Biochemist: Which surface does this nanobody cover on its target, a plasmid stabilization system protein from an unclassified Olsenella?

The target sequence is: MTYRVLTTPAYEERFSTVLDYRLKYYGRRSAERLVSAQEKAQSLLGGTPFMGTSLVKADTAPEPGALRWVKVERYIAVYRAIEKDEAVVLLDLFHASENWRSRVAGYLRKE

The starting nanobody, numbered sequentially along its chain, is: EVQLVESGGGVVQPGGSLRLSCVASRITISSKLMAWYRQTPGNQRDWLATILPNGFAFYADSVKGRFTVSRDNAKNTVYLQMNSLRPEDTALYYCRDWRYSYWGQGTLVTVSS

The two are predicted to dock like this:
Amino acid sequence: MTYRVLTTPAYEERFSTVLDYRLKYYGRRSAERLVSAQEKAQSLLGGTPFMGTSLVKADTAPEPGALRWVKVERYIAVYRAIEKDEAVVLLDLFHASENWRSRVAGYLRKE
Amino acid sequence: EVQLVESGGGVVQPGGSLRLSCVASRITISSKLMAWYRQTPGNQRDWLATILPNGFAFYADSVKGRFTVSRDNAKNTVYLQMNSLRPEDTALYYCRDWRYSYWGQGTLVTVSS
């Protein structure tokens, strides 16, 4: 069974920004590797939606709908897998070297 | 409801060319990443090409130099120009709206002598 893999506007904007940066500073081949890596990650997530590392509050077991992340080259793709819809939703993208855990704090607040 | 309709497939001899079209309805694609894939029976879909809103494009190594993706935002359409076709290019070809991940019905390309 294969989940649909969707992106949010935030994810797409961040990904496009990274592509433009790579084109400007590192050339077409660098940008192509990122696109290829993104497509491979989406394929893997479609087939194994819970493969990503769970971002859970301390002392809790991960729920199916918990925030998860996977690495796409040097970037962290943050997502949720939604069982009811059989969908993976890619929420945001961060460089692995930035303080991305702090930046995802809003997604981790369970309202 | 969003629809993506692929067309332009057919039967062609090795070395031939085809131009595929993907027409979108109920969404405007001018601001979207669009991509082409192909699939053979029993296999997962293979990524071929991605095109940015500004027309800049990226390709899988297997088709680089032979395939060209382009867009015509006024016609809400993405194209895949396929040259130097080989039997291994025989597949069902799909386009995809990246943000909402909709798949069309696909268009069949058969490359045979």

Structural biologist: It covers a target strand, Arg4 to Thr7, and adjoining helices, where hydrophobic Phe15, Leu19, Leu23 and Val35 lie among charged Glu12, Arg28, Glu32 and Glu39. All structures and outcomes here are computed rather than measured.

Biochemist: What does L52Y in the binder's CDR2 do?

Structural biologist: It ranks worse than the start. Binder Leu52 rests against target Leu19. The bulkier tyrosine may not fit there, but the variant has no reliable pose to confirm that.

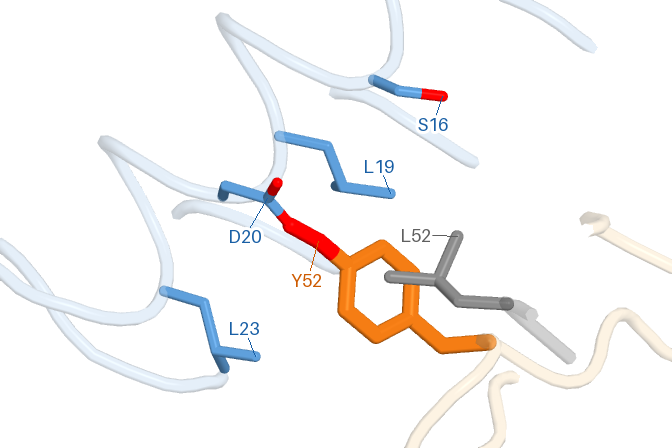
L52Y near target Ser16, Leu19, Asp20 and Leu23, with the old side chain gray, the new one orange and target residues blue. In every panel, a dashed line is a polar contact in that particular model; the text counts only contacts that most of the models share.

Biochemist: And W98N in CDR3?

Structural biologist: Predicted affinity decreases sharply. Binder Trp98 lies against target Thr7, Phe15 and Gln38 and hydrogen-bonds to Glu39. The variant cannot be placed with confidence, but small, polar asparagine probably cannot replace that broad ring surface.

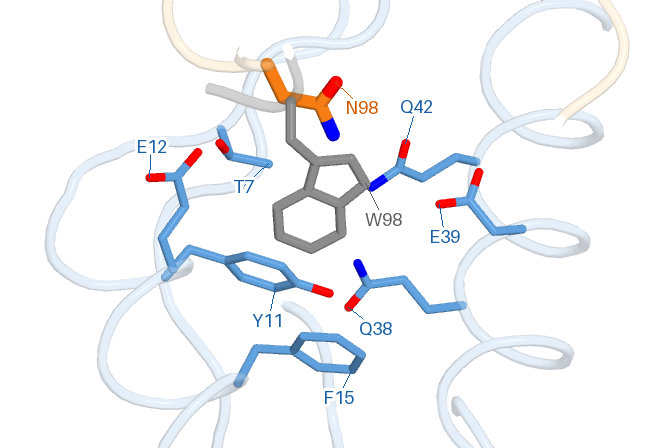
W98N among target Thr7, Phe15, Gln38 and Glu39.

Biochemist: What about F58M in CDR2?

Structural biologist: It is far less likely to bind, by the model. Binder Phe58 spans target Leu19, Leu23, Ala31, Glu32 and Val35. Methionine is also hydrophobic but more flexible, which suggests that shape matters, though its pose is uncertain.

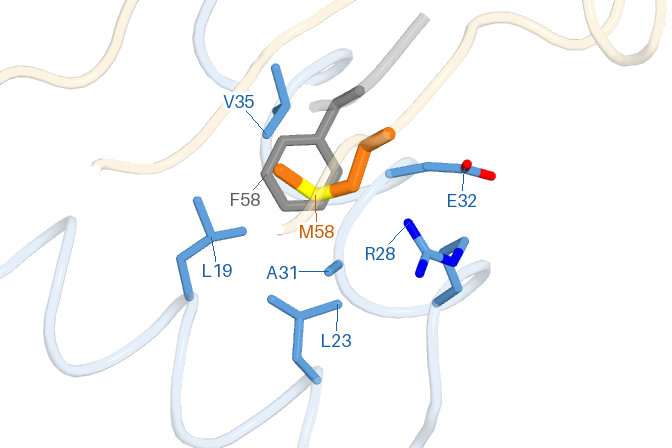
F58M beside target Leu19, Leu23, Ala31, Glu32 and Val35.

Biochemist: How does W98F fare?

Structural biologist: It ranks about level with the start, which remains the current lead. Phenylalanine keeps target Phe15 and Gln38 and adds Tyr11 and Glu12. This position's hydrogen bonds to target Thr7 and Glu39 disappear, as does binder Arg96's to target Val5, while binder Tyr100 now bonds to Glu39. Given the asparagine result, aromatic packing seems more important than tryptophan's particular bonds.

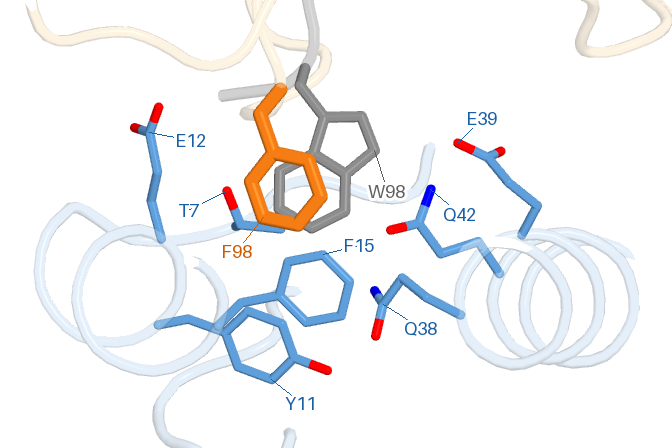
W98F among target Tyr11, Glu12, Phe15 and Gln38.

Biochemist: And F56V in CDR2?

Structural biologist: It outperforms the start by a wide margin in silico and becomes the current lead. Binder Phe56 leans on target Leu23 and Arg28, whereas valine only grazes Leu23. The backbone of binder Tyr59 gains a hydrogen bond to target Glu32, while binder Arg96 loses its bond to target Val5. Removing the bulky ring may let CDR2 settle better against the helix.

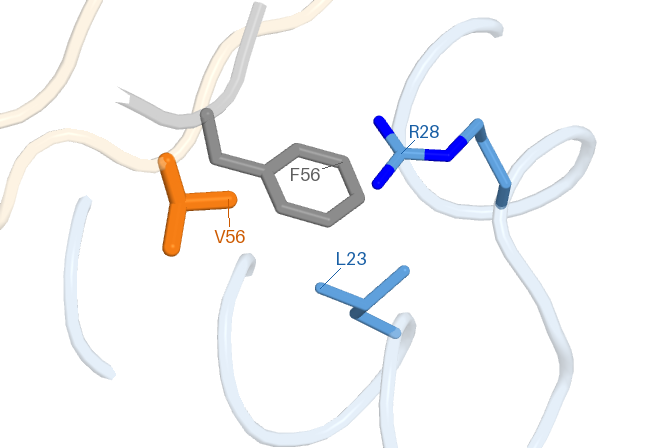
F56V beside target Leu23 and Arg28.

Biochemist: With Val56 in place, what does F58I do?

Structural biologist: It ranks far worse than the current lead. Isoleucine retains target Glu32 and Val35 but loses Leu19, Leu23 and Ala31. The bond from binder Tyr59 goes too, although binder Leu52 now meets target Leu19. A side chain that branches right beside the backbone may be unable to span this patch.

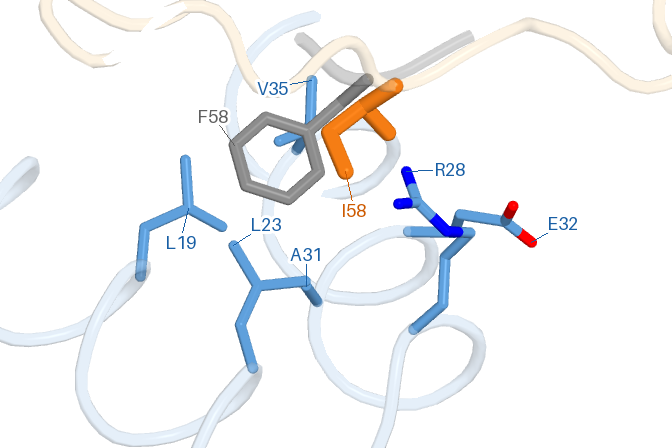
F58I with target Leu19, Leu23, Ala31, Glu32 and Val35.

Biochemist: And its isomer, with F58L?

Structural biologist: Predicted affinity is about unchanged, so Phe58 stays. Leucine gives up target Leu23 and Val35 but holds Leu19, Ala31 and Glu32, while binder Leu52 and Val56 settle against target Leu19 and Leu23, respectively. Branching one carbon farther out plausibly preserves the reach that isoleucine lacks.

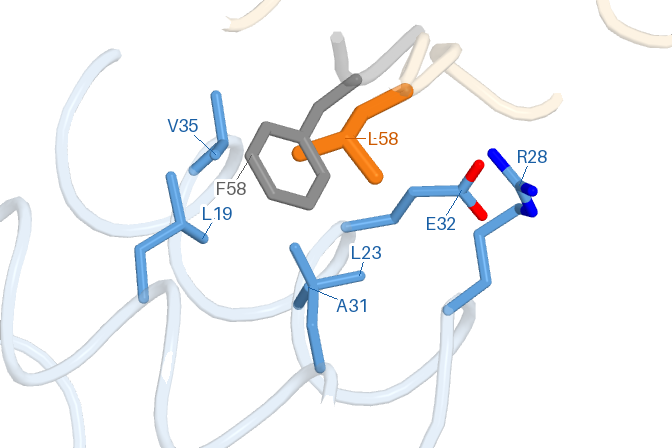
F58L with target Leu19, Leu23, Ala31 and Glu32.

Biochemist: What happens with Y100R in CDR3?

Structural biologist: It ranks about the same and is not kept. Tyrosine and arginine both merely brush target Leu6, so exchanging a ring for a positive charge seems to matter little here.

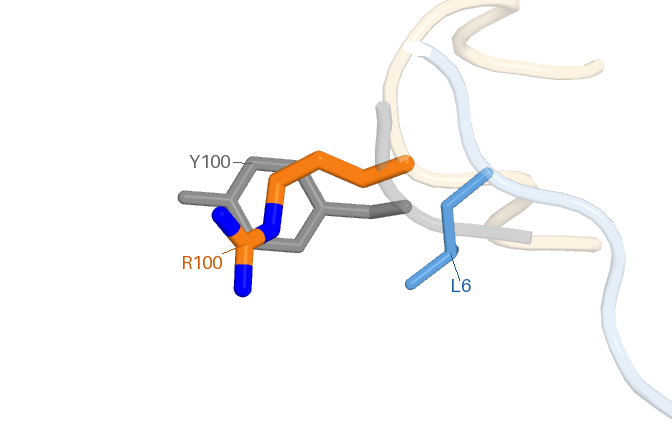
Y100R near target Leu6.

Biochemist: How about F58V?

Structural biologist: It is inferior by the score. Like isoleucine, valine keeps target Glu32 and Val35 but misses Leu19, Leu23 and Ala31. Binder Leu52 and Val56 cover those leucines, while CDR3 loses packing against target Thr7 and Glu12. Short reach again seems responsible, though the contacts don't clearly explain why isoleucine fares worse still.

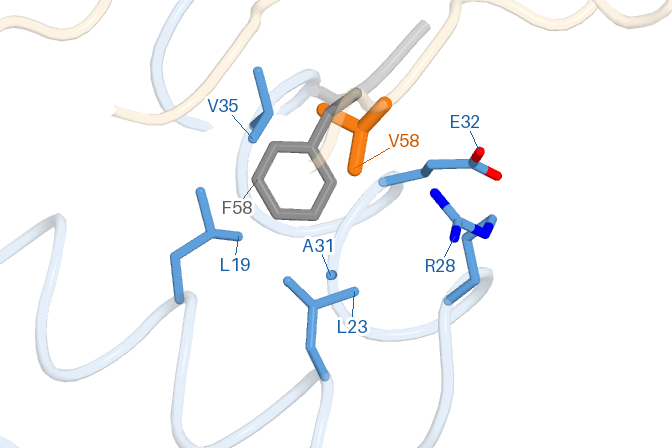
F58V with target Leu19, Ala31, Glu32 and Val35.

Biochemist: What does L33Q in CDR1 do?

Structural biologist: It underperforms the current lead in silico. Binder Leu33 sits against target Glu12, whereas glutamine only skims target Phe15 and Leu19. Binder Arg99 also loses its packing with target Pro9. A polar amide may be a poorer partner for the carbon stem of that glutamate.

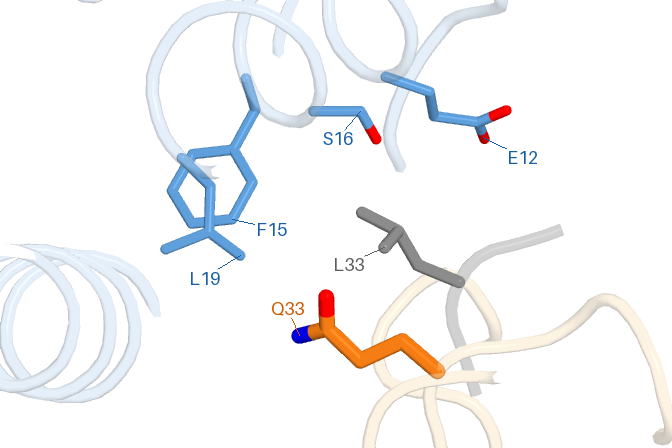
L33Q near target Glu12, Phe15, Ser16 and Leu19.

Biochemist: And S31A in the same loop?

Structural biologist: The ranking hardly moves, and serine stays. Binder Ser31 has only a glancing contact with target Glu12, and alanine has no consistent contact, so the hydroxyl appears dispensable.

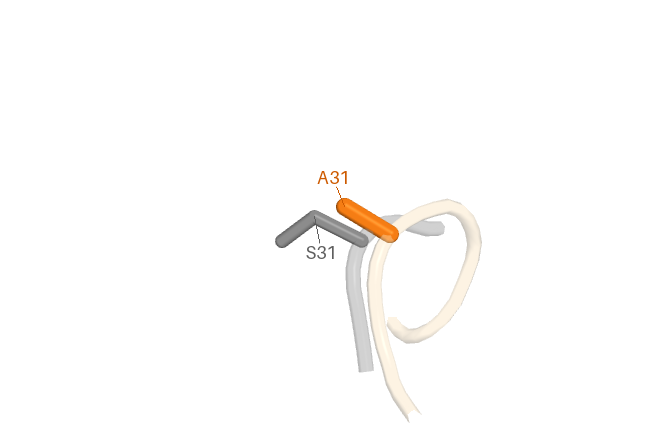
S31A, with no target residue close enough to be drawn.

Biochemist: What about L33I?

Structural biologist: Predicted affinity increases, and the edit joins F56V in the current lead. Isoleucine still rests on target Glu12. The backbones of binder Trp98 and Arg99 gain hydrogen bonds to target Thr7, and binder Leu52 meets target Leu19, while binder Tyr102 lets go of target Arg4. The altered hydrophobic shape may help seat CDR3 along the target strand.

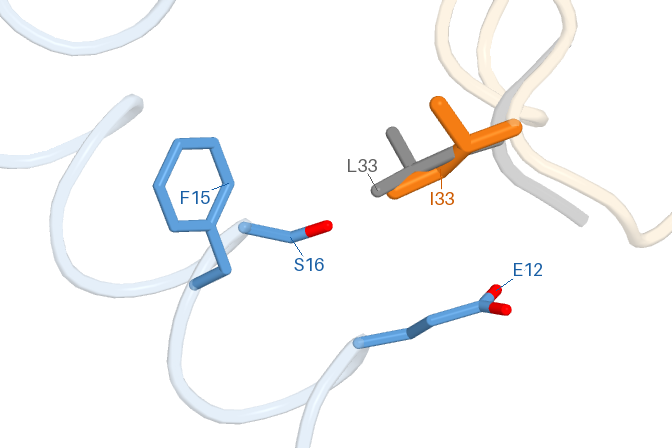
L33I near target Glu12, Phe15 and Ser16.

Biochemist: How does F58L fare on this background?

Structural biologist: It is again comparable by the score, and Phe58 stays. Leucine matches the ring's contacts here with target Leu19, Ala31, Glu32 and Val35, and adds Arg28. Binder Tyr102 regains packing with target Arg4, while binder Trp98 loses it with target Glu12. Leucine appears to cover the patch adequately without being aromatic.

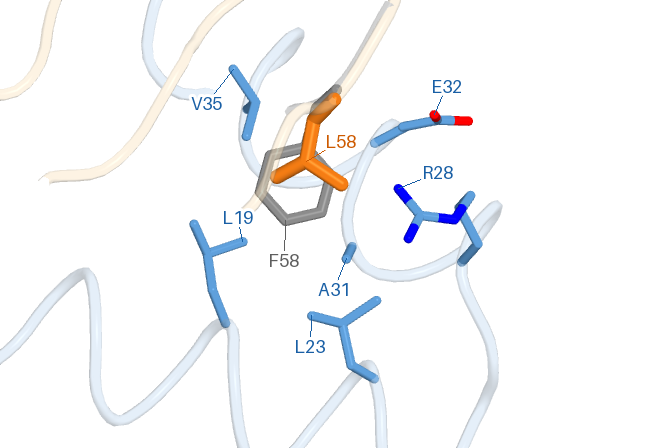
F58L with target Leu19, Arg28, Ala31, Glu32 and Val35.

Biochemist: And K32I in CDR1?

Structural biologist: This variant is more likely to bind, by the model, and becomes the current lead. Both lysine and isoleucine only graze target Glu12. Binder Arg96 loses a salt bridge and Trp98 a hydrogen bond, both to target Glu39, and binder Ser101 loses its bond to target Val5. These contacts don't explain the gain.

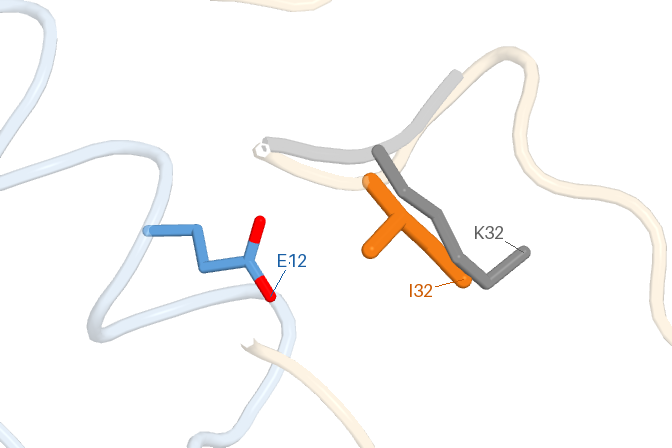
K32I near target Glu12.

Biochemist: What does I32F do from there?

Structural biologist: It performs about equally in silico, so Ile32 stays. The ring has the same marginal contact with target Glu12, suggesting that this peripheral position accepts hydrophobic side chains of different sizes.

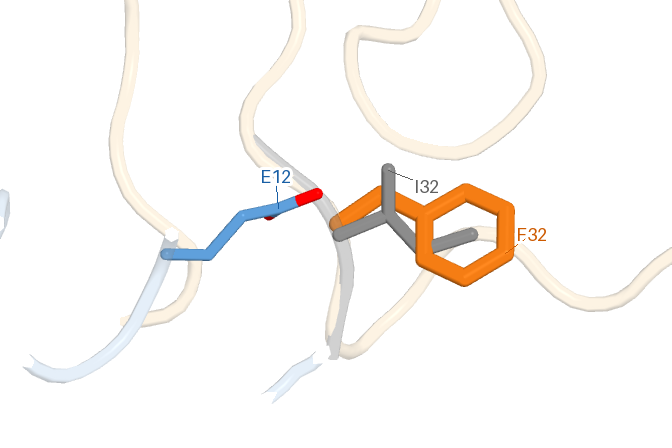
I32F near target Glu12.

Biochemist: And Y59I in CDR2?

Structural biologist: It ranks about the same and is not carried forward. The backbone bond from binder Tyr59 to target Glu32 vanishes, and isoleucine makes no lasting contact. Binder Trp47 loses target Ser36, and binder Asp61 approaches the similarly negative Glu32. These changes look unfavorable, yet the prediction tolerates them.

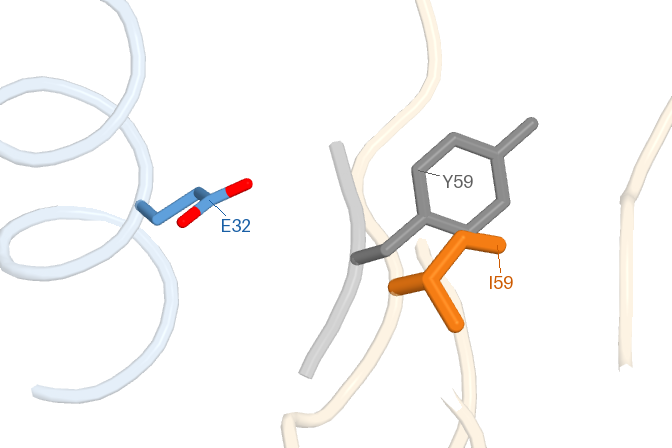
Y59I near target Glu32.

Biochemist: Which design ranks best overall?

Structural biologist: The one carrying F56V, L33I and K32I. It ranks far better than the start, and its interface is predicted with confidence.

Its sequence is: EVQLVESGGGVVQPGGSLRLSCVASRITISSIIMAWYRQTPGNQRDWLATILPNGVAFYADSVKGRFTVSRDNAKNTVYLQMNSLRPEDTALYYCRDWRYSYWGQGTLVTVSS

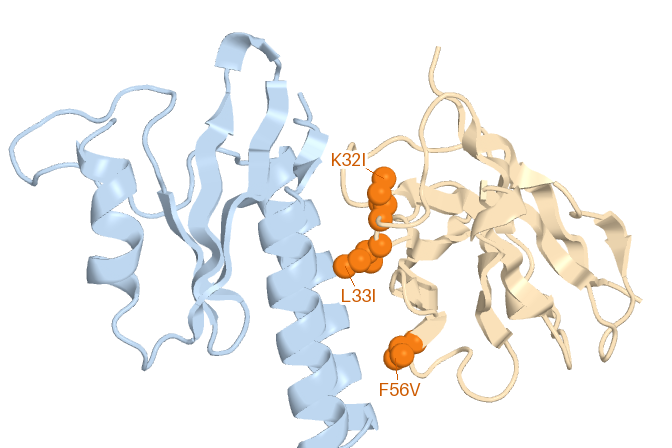
The final complex, with the target pale blue, the binder pale orange and the side chains changed by K32I, L33I and F56V as orange spheres.

Biochemist: So what does this target want from a binder?

Structural biologist: The predictions favor two anchors: an aromatic ring at binder position 98 against target Phe15 and Gln38, and phenylalanine or leucine at 58 reaching target Leu19 and Ala31. Around them, they prefer valine to phenylalanine at binder position 56, leucine to tyrosine at 52, isoleucine at 33, and isoleucine or phenylalanine at 32.

In the modelled complex, the CDR3 backbone also pairs with target Thr7, and framework Tyr37 and Trp47 meet target Glu39. Binder Arg99, Lys64 and Asp61 form salt bridges with target Glu12, Glu32 and Arg29, respectively, though no variant edits these supporting side chains.

The predictions argue against asparagine at binder position 98, glutamine at 33, and methionine, isoleucine or valine at 58, where hydrophobicity alone does not appear to be enough.